Stepwise mutation of a minibinder against a Thermoprotei protein

The target is a mannose-6-phosphate isomerase type II C-terminal domain-containing protein from Thermoprotei.

Target sequence, possibly a single domain: MIPRRIIDQAAKVSFSGDFIVFELYRKFIKRKRSLRINSIIIKPGKKIERNIERNYEHIYYVVEGVGKVECPELGKTMLLEPLLLMYIPVALKHTITNTGTTNLHIIDLILVG

Starting binder: MKKIKTEEELIEELSKIIEEGVEELKEKKKKGKKITADDLVKFLERLLKPQRKYYKQNKNNKDGQLFATSISRDKIKEFIEKFIEEILKQ

The predicted pose of the binder on its target:
């Protein structure tokens, strides 16, 4: 389990009244790659729109909550539930919606490069 | 290279990668070695490769373009969260 203290002290890299994205970790790796680990927390009924950078690949890991990921470019919707892993390829726009009554907490594992 | 056309085939490949990663993590901890960001990157690259292949092979097929899986709650939870916890402690 990710310690609450780390999240409480993490830098907020994106936020609104609907969601908060915390940066938990960033490190440059060999050959111009970097690893980023973010926490995404979305309030009940709210959503975050992701305009994904061309060279970012994501693995989402759902810590708690329920929701959906909608990809208009693909005409596809995927349901989110705890302990799910989901791959997002480079440059794919999508929206994450919290469809539950508690916070939706997702760990975003980002490999840049 | 094996063609990955179905979610079942992808799940088999990802399960193998996760099981191998769990064993590698256990061996490293037995030797008293620290888990590094390089270890996580190597593991993520292994997870990403079959998923990129699946996406590319199925992007024109609405039923198979993206993949989300709950492979095994205990294995995923133990592996991913502990891996992340070890990295974040450093």
């Amino acid at each position: 389990m990710i310690p609450r203290r780390i999240i409480d002290q993490a830098a907020k890299v994106s936020f609104s009244g609907d969601f908060i994205v915390f940066e938990l970790y960033r490190k440059f790796i060999k050959r111009k790659r970097s690893l980023r680990i973010n926490s995404i927390i979305i309030k009940p009924g709210k959503k975050i729109e992701r305009n994904i950078e061309r060279n970012y690949e994501h693995i989402y890991y759902v810590v708690e909550g329920v929701g959906k990921v909608e990809c208009p470019e693909l005409g596809k919707t995927m349901l989110l539930e705890p302990l799910l892993l989901m791959y997002i390829p480079v440059a794919l726009k999508h929206t994450i919606t919290n469809t539950g009554t508690t916070n939706l907490h997702i760990i975003d594992l980002i490999l840049v490069g | 290279m094996k063609k990955i056309k179905t979610e079942e085939e992808l799940i088999e490949e990802l399960s193998k990668i996760i099981e191998e990663g769990v064993e590698e993590l256990k061996e490293k901890k037995k030797k008293g070695k620290k888990i590094t960001a390089d270890d996580l990157v190597k593991f993520l690259e292994r997870l990403l490769k079959p998923q990129r292949k699946y996406y590319k092979q199925n992007k024109n097929n609405k039923d198979g373009q993206l993949f989300a899986t709950s492979i095994s709650r205990d294995k995923i939870k133990e592996f991913i969260e502990k891996f992340i916890e070890e990295i974040l402690k450093q």

All structures and binding outcomes here come from computation, not experiment.

1. The first candidate applies p.Tyr55Ala/p.Lys56Asn/p.Glu81Asp to the starting binder, the initial baseline. Binder Tyr55 packs against target Leu74 and Pro89, Lys56 has no steady partner, and Glu81 hydrogen-bonds to the target's Met1 backbone and Tyr61. The candidate ranks lower and is set aside. Ala55 loses its contacts, and Asp81 keeps only the Met1 bond, probably being too short to reach Tyr61 as well.

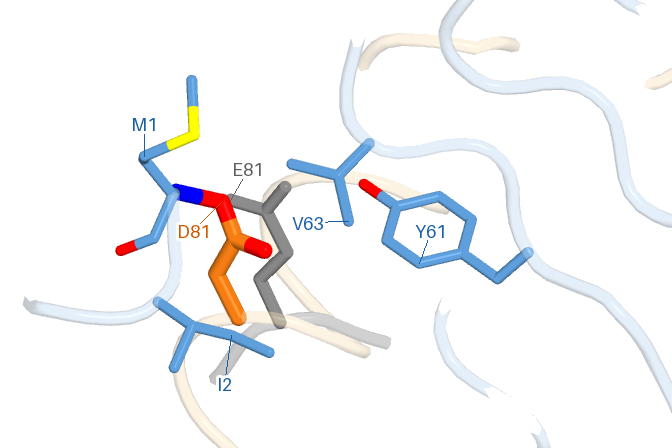
Binder p.Glu81Asp near target Met1 and Tyr61, with the old side chain gray, the new one orange and target residues blue. In every panel, a dashed line is a polar contact in that particular model; the text counts only contacts that most of the models share.

2. In p.Leu44Phe/p.Lys62Val/p.Lys77Arg, the original residues touch target Leu109, Lys76 (through the backbone) and Leu83, respectively. The set is predicted to impair binding. Phe44 adds target Leu35 and Leu111, and Val62 keeps the backbone bond, but Arg77 only grazes the surface. Binder Ala37, Val41 and Ile84 lose contacts, so the ring may crowd its neighbors.

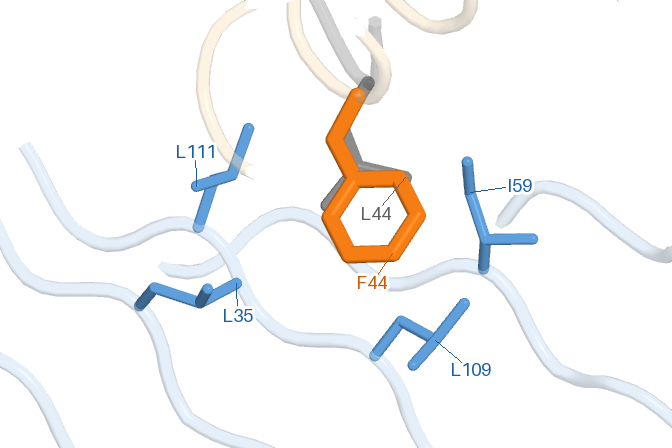
Binder p.Leu44Phe with target Leu35, Leu109 and Leu111.

3. Next comes p.Leu48Phe/p.Gln51Phe/p.Gly64Ala. On the binder's second helix, Leu48 meets target Glu57, Ile59, Tyr87 and Leu111, and Gln51 meets Tyr87; loop residue Gly64 brushes target Lys76. This candidate ranks higher and becomes the baseline. Phe48 extends to target His58, Leu109 and Ile110, while Phe51 adds Ile59. The rings plausibly cover more of these largely nonpolar strands, though neither is tested alone.

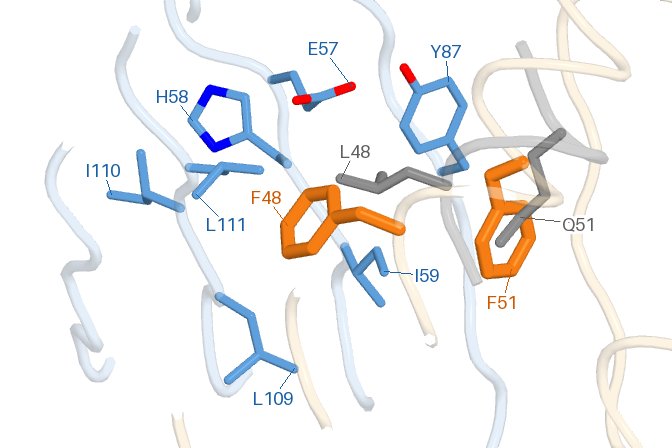
Binder p.Leu48Phe/p.Gln51Phe with target Glu57, Ile59, Tyr87 and Leu111.

4. The mutations p.Leu66Ala/p.Ser70Lys/p.Glu81Asp alter a loop leucine lying against target Lys76 and Met78, a serine skimming target Leu83 and Leu84, and the glutamate bonded to target Met1 and Tyr61. They are predicted to be strongly deleterious. No reliable binding arrangement emerges, so lost leucine packing and a shorter acid are only possible causes.

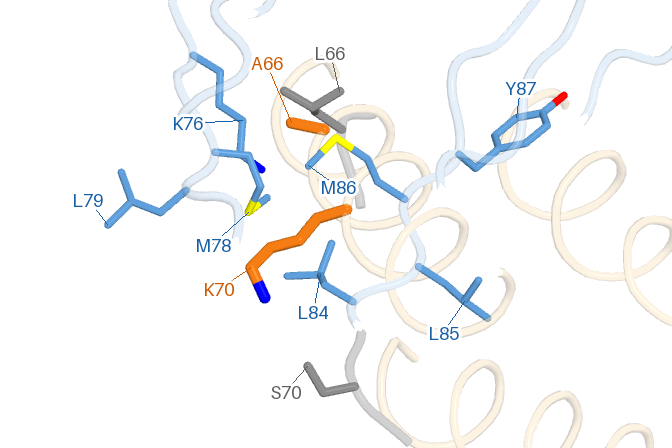
Binder p.Leu66Ala/p.Ser70Lys, laid onto the baseline pose, near target Lys76, Met78 and Leu84.

5. With p.Ser70Asp/p.Glu81Met/p.Ile84Thr, the same serine and glutamate change, along with a third-helix isoleucine touching target Ile37. The result ranks far lower. The binder shifts, and none of the new residues holds a steady contact. Methionine cannot reproduce glutamate's hydrogen bonds and threonine offers less nonpolar surface, either of which could loosen this helix.

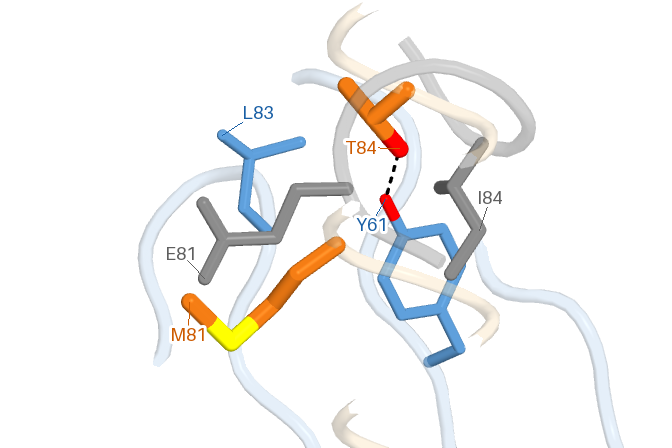
Binder p.Ile84Thr/p.Glu81Met near target Tyr61 and Leu83, with the old binder laid onto the new pose.

6. Before p.Phe51Trp/p.Arg52His/p.Phe67Ile, binder Phe51 rests on target Ile59 and Tyr87, Arg52 forms a salt bridge with target Glu57, and Phe67 pairs backbones with Tyr87. The combination is predicted to impair binding severely. The complex cannot be modelled with confidence. Histidine, shorter and mostly uncharged, would likely give up the salt bridge, and tryptophan may be too bulky.

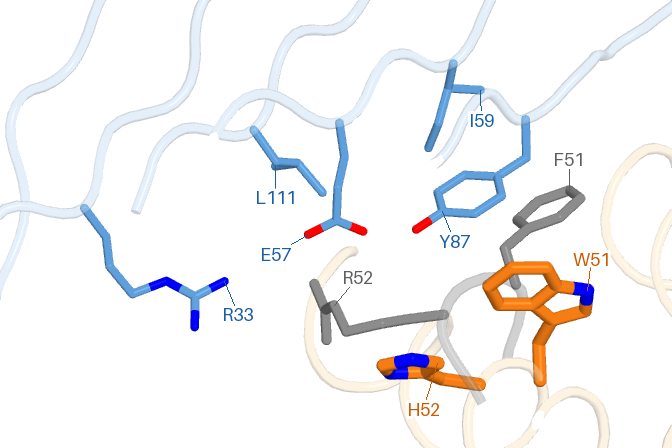
Binder p.Arg52His/p.Phe51Trp near target Glu57, Ile59 and Tyr87.

7. Candidate p.Glu45Gln/p.Phe48Leu/p.Phe51Lys replaces the salt-bridge partner of target Arg33 and both rings over target Ile59 and Tyr87. It ranks far below the baseline. Gln45 retains a hydrogen bond to Arg33, Leu48 touches only Ile59 and Tyr87, and Lys51 only Tyr87. Losing charge pairing and nonpolar coverage together probably explains the drop.

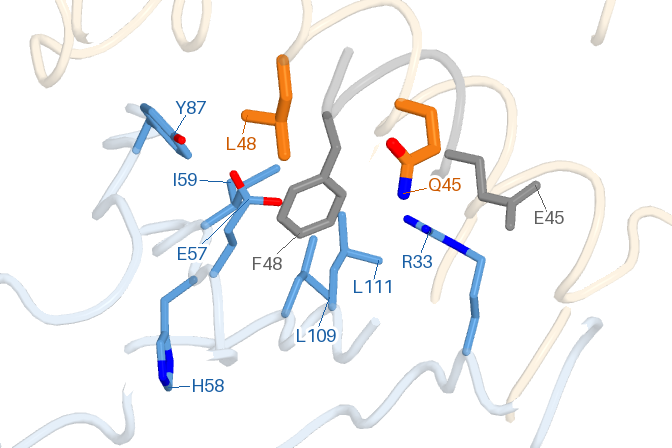
Binder p.Phe48Leu/p.Glu45Gln with target Arg33, Ile59 and Tyr87.

8. In p.Leu40Val/p.Phe48Gln/p.Gln65Phe, binder Leu40 starts on target Tyr25 and Leu35, Phe48 on the broad patch around target Ile59, and loop residue Gln65 on target Leu74. These mutations are predicted to improve binding and are carried forward. Val40 keeps Leu35, Phe65 keeps Leu74, and Gln48 hydrogen-bonds to target Glu57 while touching Leu111. Binder Ala37 and Val41 regain contacts, suggesting that smaller neighbors let the helix settle.

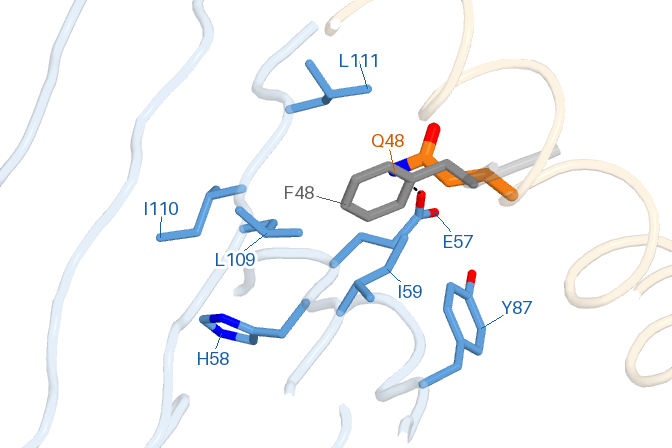
Binder p.Phe48Gln with target Glu57, Ile59 and Leu111.

9. The set p.Leu66Arg/p.Ser70His/p.Glu85Lys changes a leucine nestled among target Val69, Lys76, Met78 and Met86, a serine barely reaching the target, and a glutamate against target Pro3. A strongly deleterious effect is predicted. His70 gains a hydrogen bond to the target's Glu81 and Lys85 keeps Pro3, but Arg66 has no steady partner. Its charge probably suits this methionine-lined site poorly.

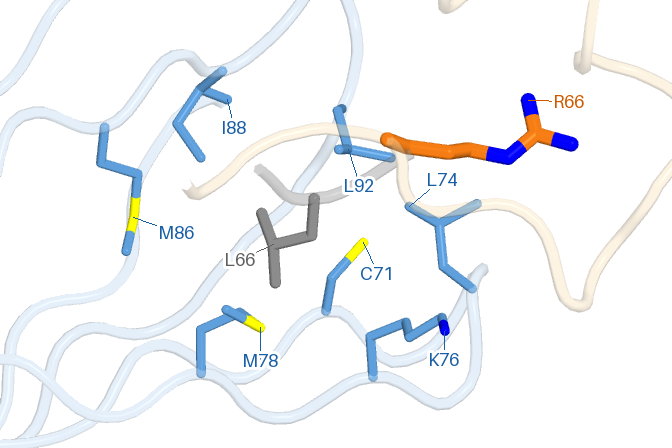
Binder p.Leu66Arg near target Lys76, Met78 and Met86.

10. For p.Leu44Val/p.Phe51Ile/p.Leu88Ile, the baseline has Leu44 on target Leu109, Phe51 on target Tyr87, and Leu88 among target Ile2, Ile6, Leu24 and Tyr25. The candidate ranks much lower. Val44 moves to target Leu111, Ile51 keeps Tyr87, and Ile88 loses Ile2 and Tyr25. Binder Phe67 also loses its backbone pairing. Side chains branching next to the backbone may fit these helical sites badly despite being nonpolar.

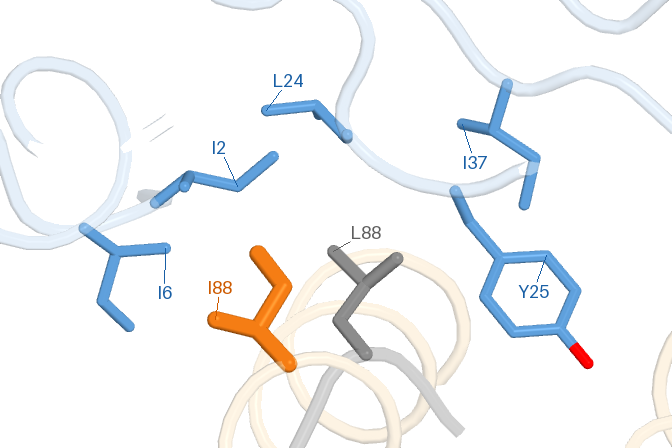
Binder p.Leu88Ile with target Ile2, Ile6, Leu24 and Tyr25.

11. The mutations p.Leu47Ile/p.Ala64Asp/p.Ile87Lys affect residues that pack on target Ile59, graze target Lys76 and lie against target Tyr25, respectively. Together they are predicted to impair binding greatly. No dependable docked structure results, leaving the cause uncertain, though a charged lysine may be unwelcome where isoleucine covers the tyrosine ring.

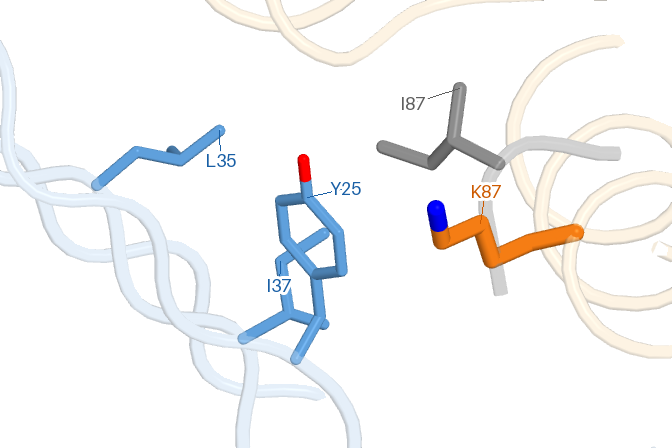
Binder p.Ile87Lys near target Tyr25, Leu35 and Ile37.

12. Candidate p.Leu66Phe/p.Thr69Asn/p.Glu81Gln alters the leucine between target Met78 and Met86, a strand threonine paired with the target's Leu85 backbone, and the glutamate on target Met1. It ranks far lower. Phe66 touches only target Leu74 and Met78, Asn69 trades backbone pairing for a hydrogen bond to the target's Glu81, and Gln81 keeps its Met1 bond. The rigid ring and disturbed strand are plausible causes.

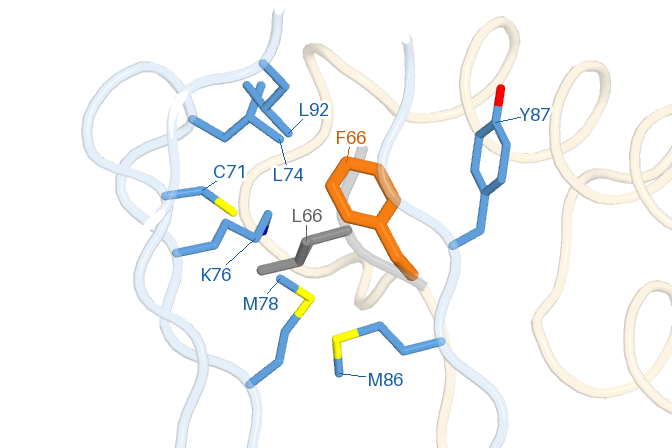
Binder p.Leu66Phe near target Leu74, Met78 and Met86.

13. In p.Tyr55Phe/p.Thr69Val/p.Arg73Gln, the tyrosine initially touches target Tyr87 and Pro89, the threonine pairs with target Leu85, and the arginine lies on target Leu83. The set is predicted to be highly deleterious. Val69 preserves the pairing, but Phe55 loses Tyr87 and Gln73 scarcely reaches Leu83. Binder Gln48 also loses its contacts, so the effect may spread beyond the mutated sites.

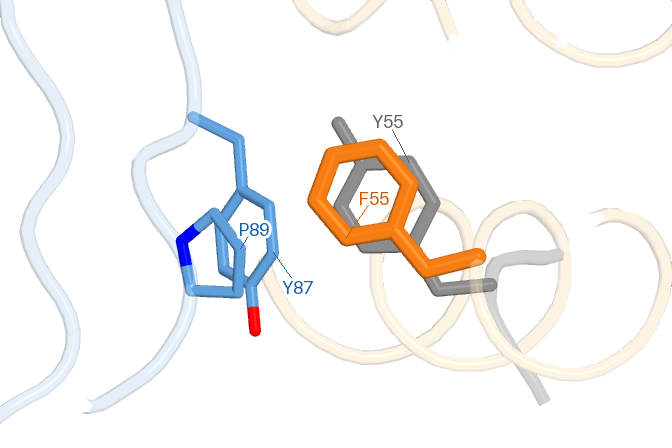
Binder p.Tyr55Phe with target Tyr87 and Pro89.

14. The combination p.Gln48Met/p.Tyr55Arg/p.Phe65Ile replaces the glutamine bonded to target Glu57, the tyrosine on target Tyr87 and Pro89, and the phenylalanine on target Leu74. It ranks higher and is adopted as the baseline. Met48 spans target Glu57, His58, Ile59, Tyr87 and Leu111, Ile65 keeps Leu74, and Arg55 only brushes Pro89. Flexible methionine may fill the patch without crowding. Evidently a ring at 55 is dispensable here.

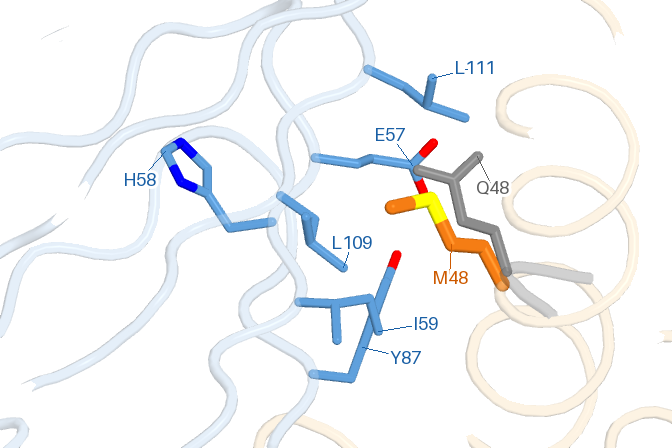
Binder p.Gln48Met with target Glu57, His58, Ile59, Tyr87 and Leu111.

15. With p.Met48Phe/p.Thr69Val/p.Ile84Leu, that methionine changes alongside the threonine paired with target Leu85 and the isoleucine on target Ile37 and Leu109. The mutations are predicted to impair binding. Val69 stays paired, while Leu84 makes only glancing contact. Phe48 gains target Leu109 and Ile110 but loses Tyr87, and binder Ala37 and Val41 lose contacts, hinting that the ring displaces its helix.

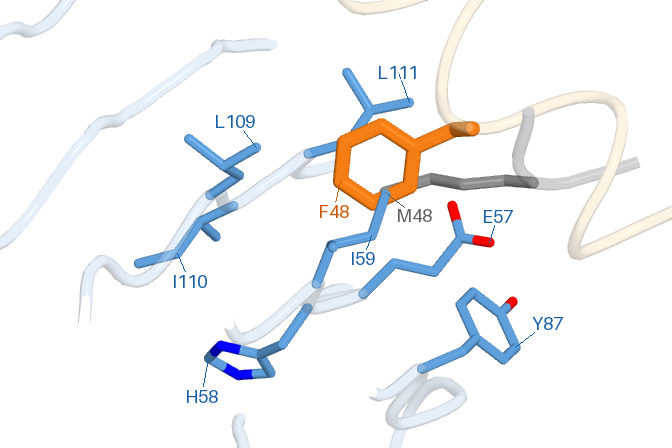
Binder p.Met48Phe with target Ile59, Tyr87, Leu109 and Ile110.

16. Candidate p.Lys31Gln/p.Met48Phe/p.Leu66Ala changes a lysine with no steady target contact, the same methionine, and the leucine on target Met78, Met86 and Leu92. It ranks lower. Ala66 keeps Met78 and a backbone bond to target Lys76, but probably leaves a gap beside Met86 and Leu92. Phe48 packs broadly, yet binder Ala37 and Val41 again lose contacts.

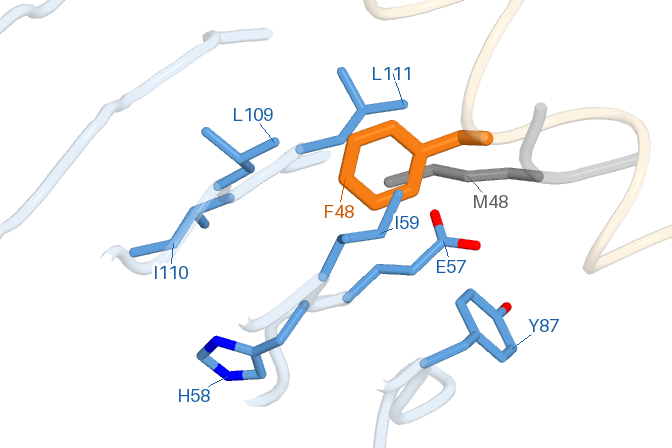
Binder p.Met48Phe with target Glu57, Tyr87, Leu109 and Leu111.

17. In p.Val22Ile/p.Thr69Val/p.Arg73Asp, binder Val22 has no steady target partner, Thr69 pairs with target Leu85, and Arg73 covers target Leu83. The predicted effect is strongly deleterious. Val69 remains paired, but Asp73 loses Leu83 and binder Ile76 leaves target Tyr61. A short acid probably cannot replace arginine's long stem, although a cost from valine is not excluded.

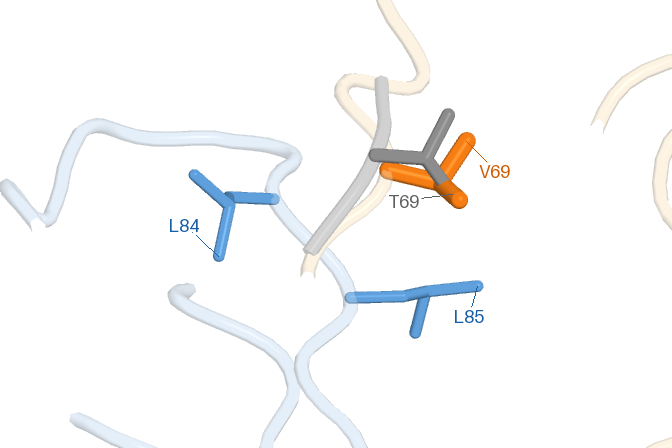
Binder p.Thr69Val with target Leu84 and Leu85.

Candidate 14 is the best overall, ranking far above the start with a confidently predicted interface. It carries p.Leu40Val/p.Leu48Met/p.Gln51Phe/p.Tyr55Arg/p.Gly64Ala/p.Gln65Ile.

Final binder: MKKIKTEEELIEELSKIIEEGVEELKEKKKKGKKITADDVVKFLERLMKPFRKYRKQNKNNKDAILFATSISRDKIKEFIEKFIEEILKQ

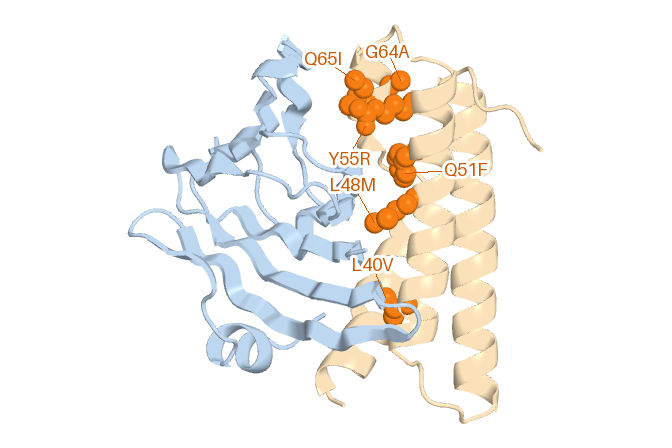
The final complex, with the target pale blue, the binder pale orange and side chains differing from the start as orange spheres.

The predictions favor two helices and an intervening loop and strand laid over the target's nonpolar surface. On the second helix, they favor compact Val40 and Val41 against target Leu35, Leu44 against Leu109 and Leu111, flexible Met48 over Ile59, and Phe51 on Tyr87. Binder Glu45 and Arg52 supply complementary charges for target Arg33 and Glu57.

In the loop, the favored residues are nonpolar at 65, beside target Leu74, and leucine at 66, against target Met78, Met86 and Leu92. Binder Phe67 and Thr69 pair backbones with target Tyr87 and Leu85. On the third helix, the predictions favor long Arg73 on target Leu83, Ile76 and Ile80 on Tyr61, Glu81 at Met1, and Ile84, Ile87 and Leu88 across the patch around target Ile37, Tyr25 and Ile6.

They disfavor charge at binder positions 66 and 87, shorter side chains at 73, and replacement of Leu44, Phe51, Leu66, Ser70, Thr69 or Glu81. Because mutations always arrive in groups, each of these preferences remains an inference.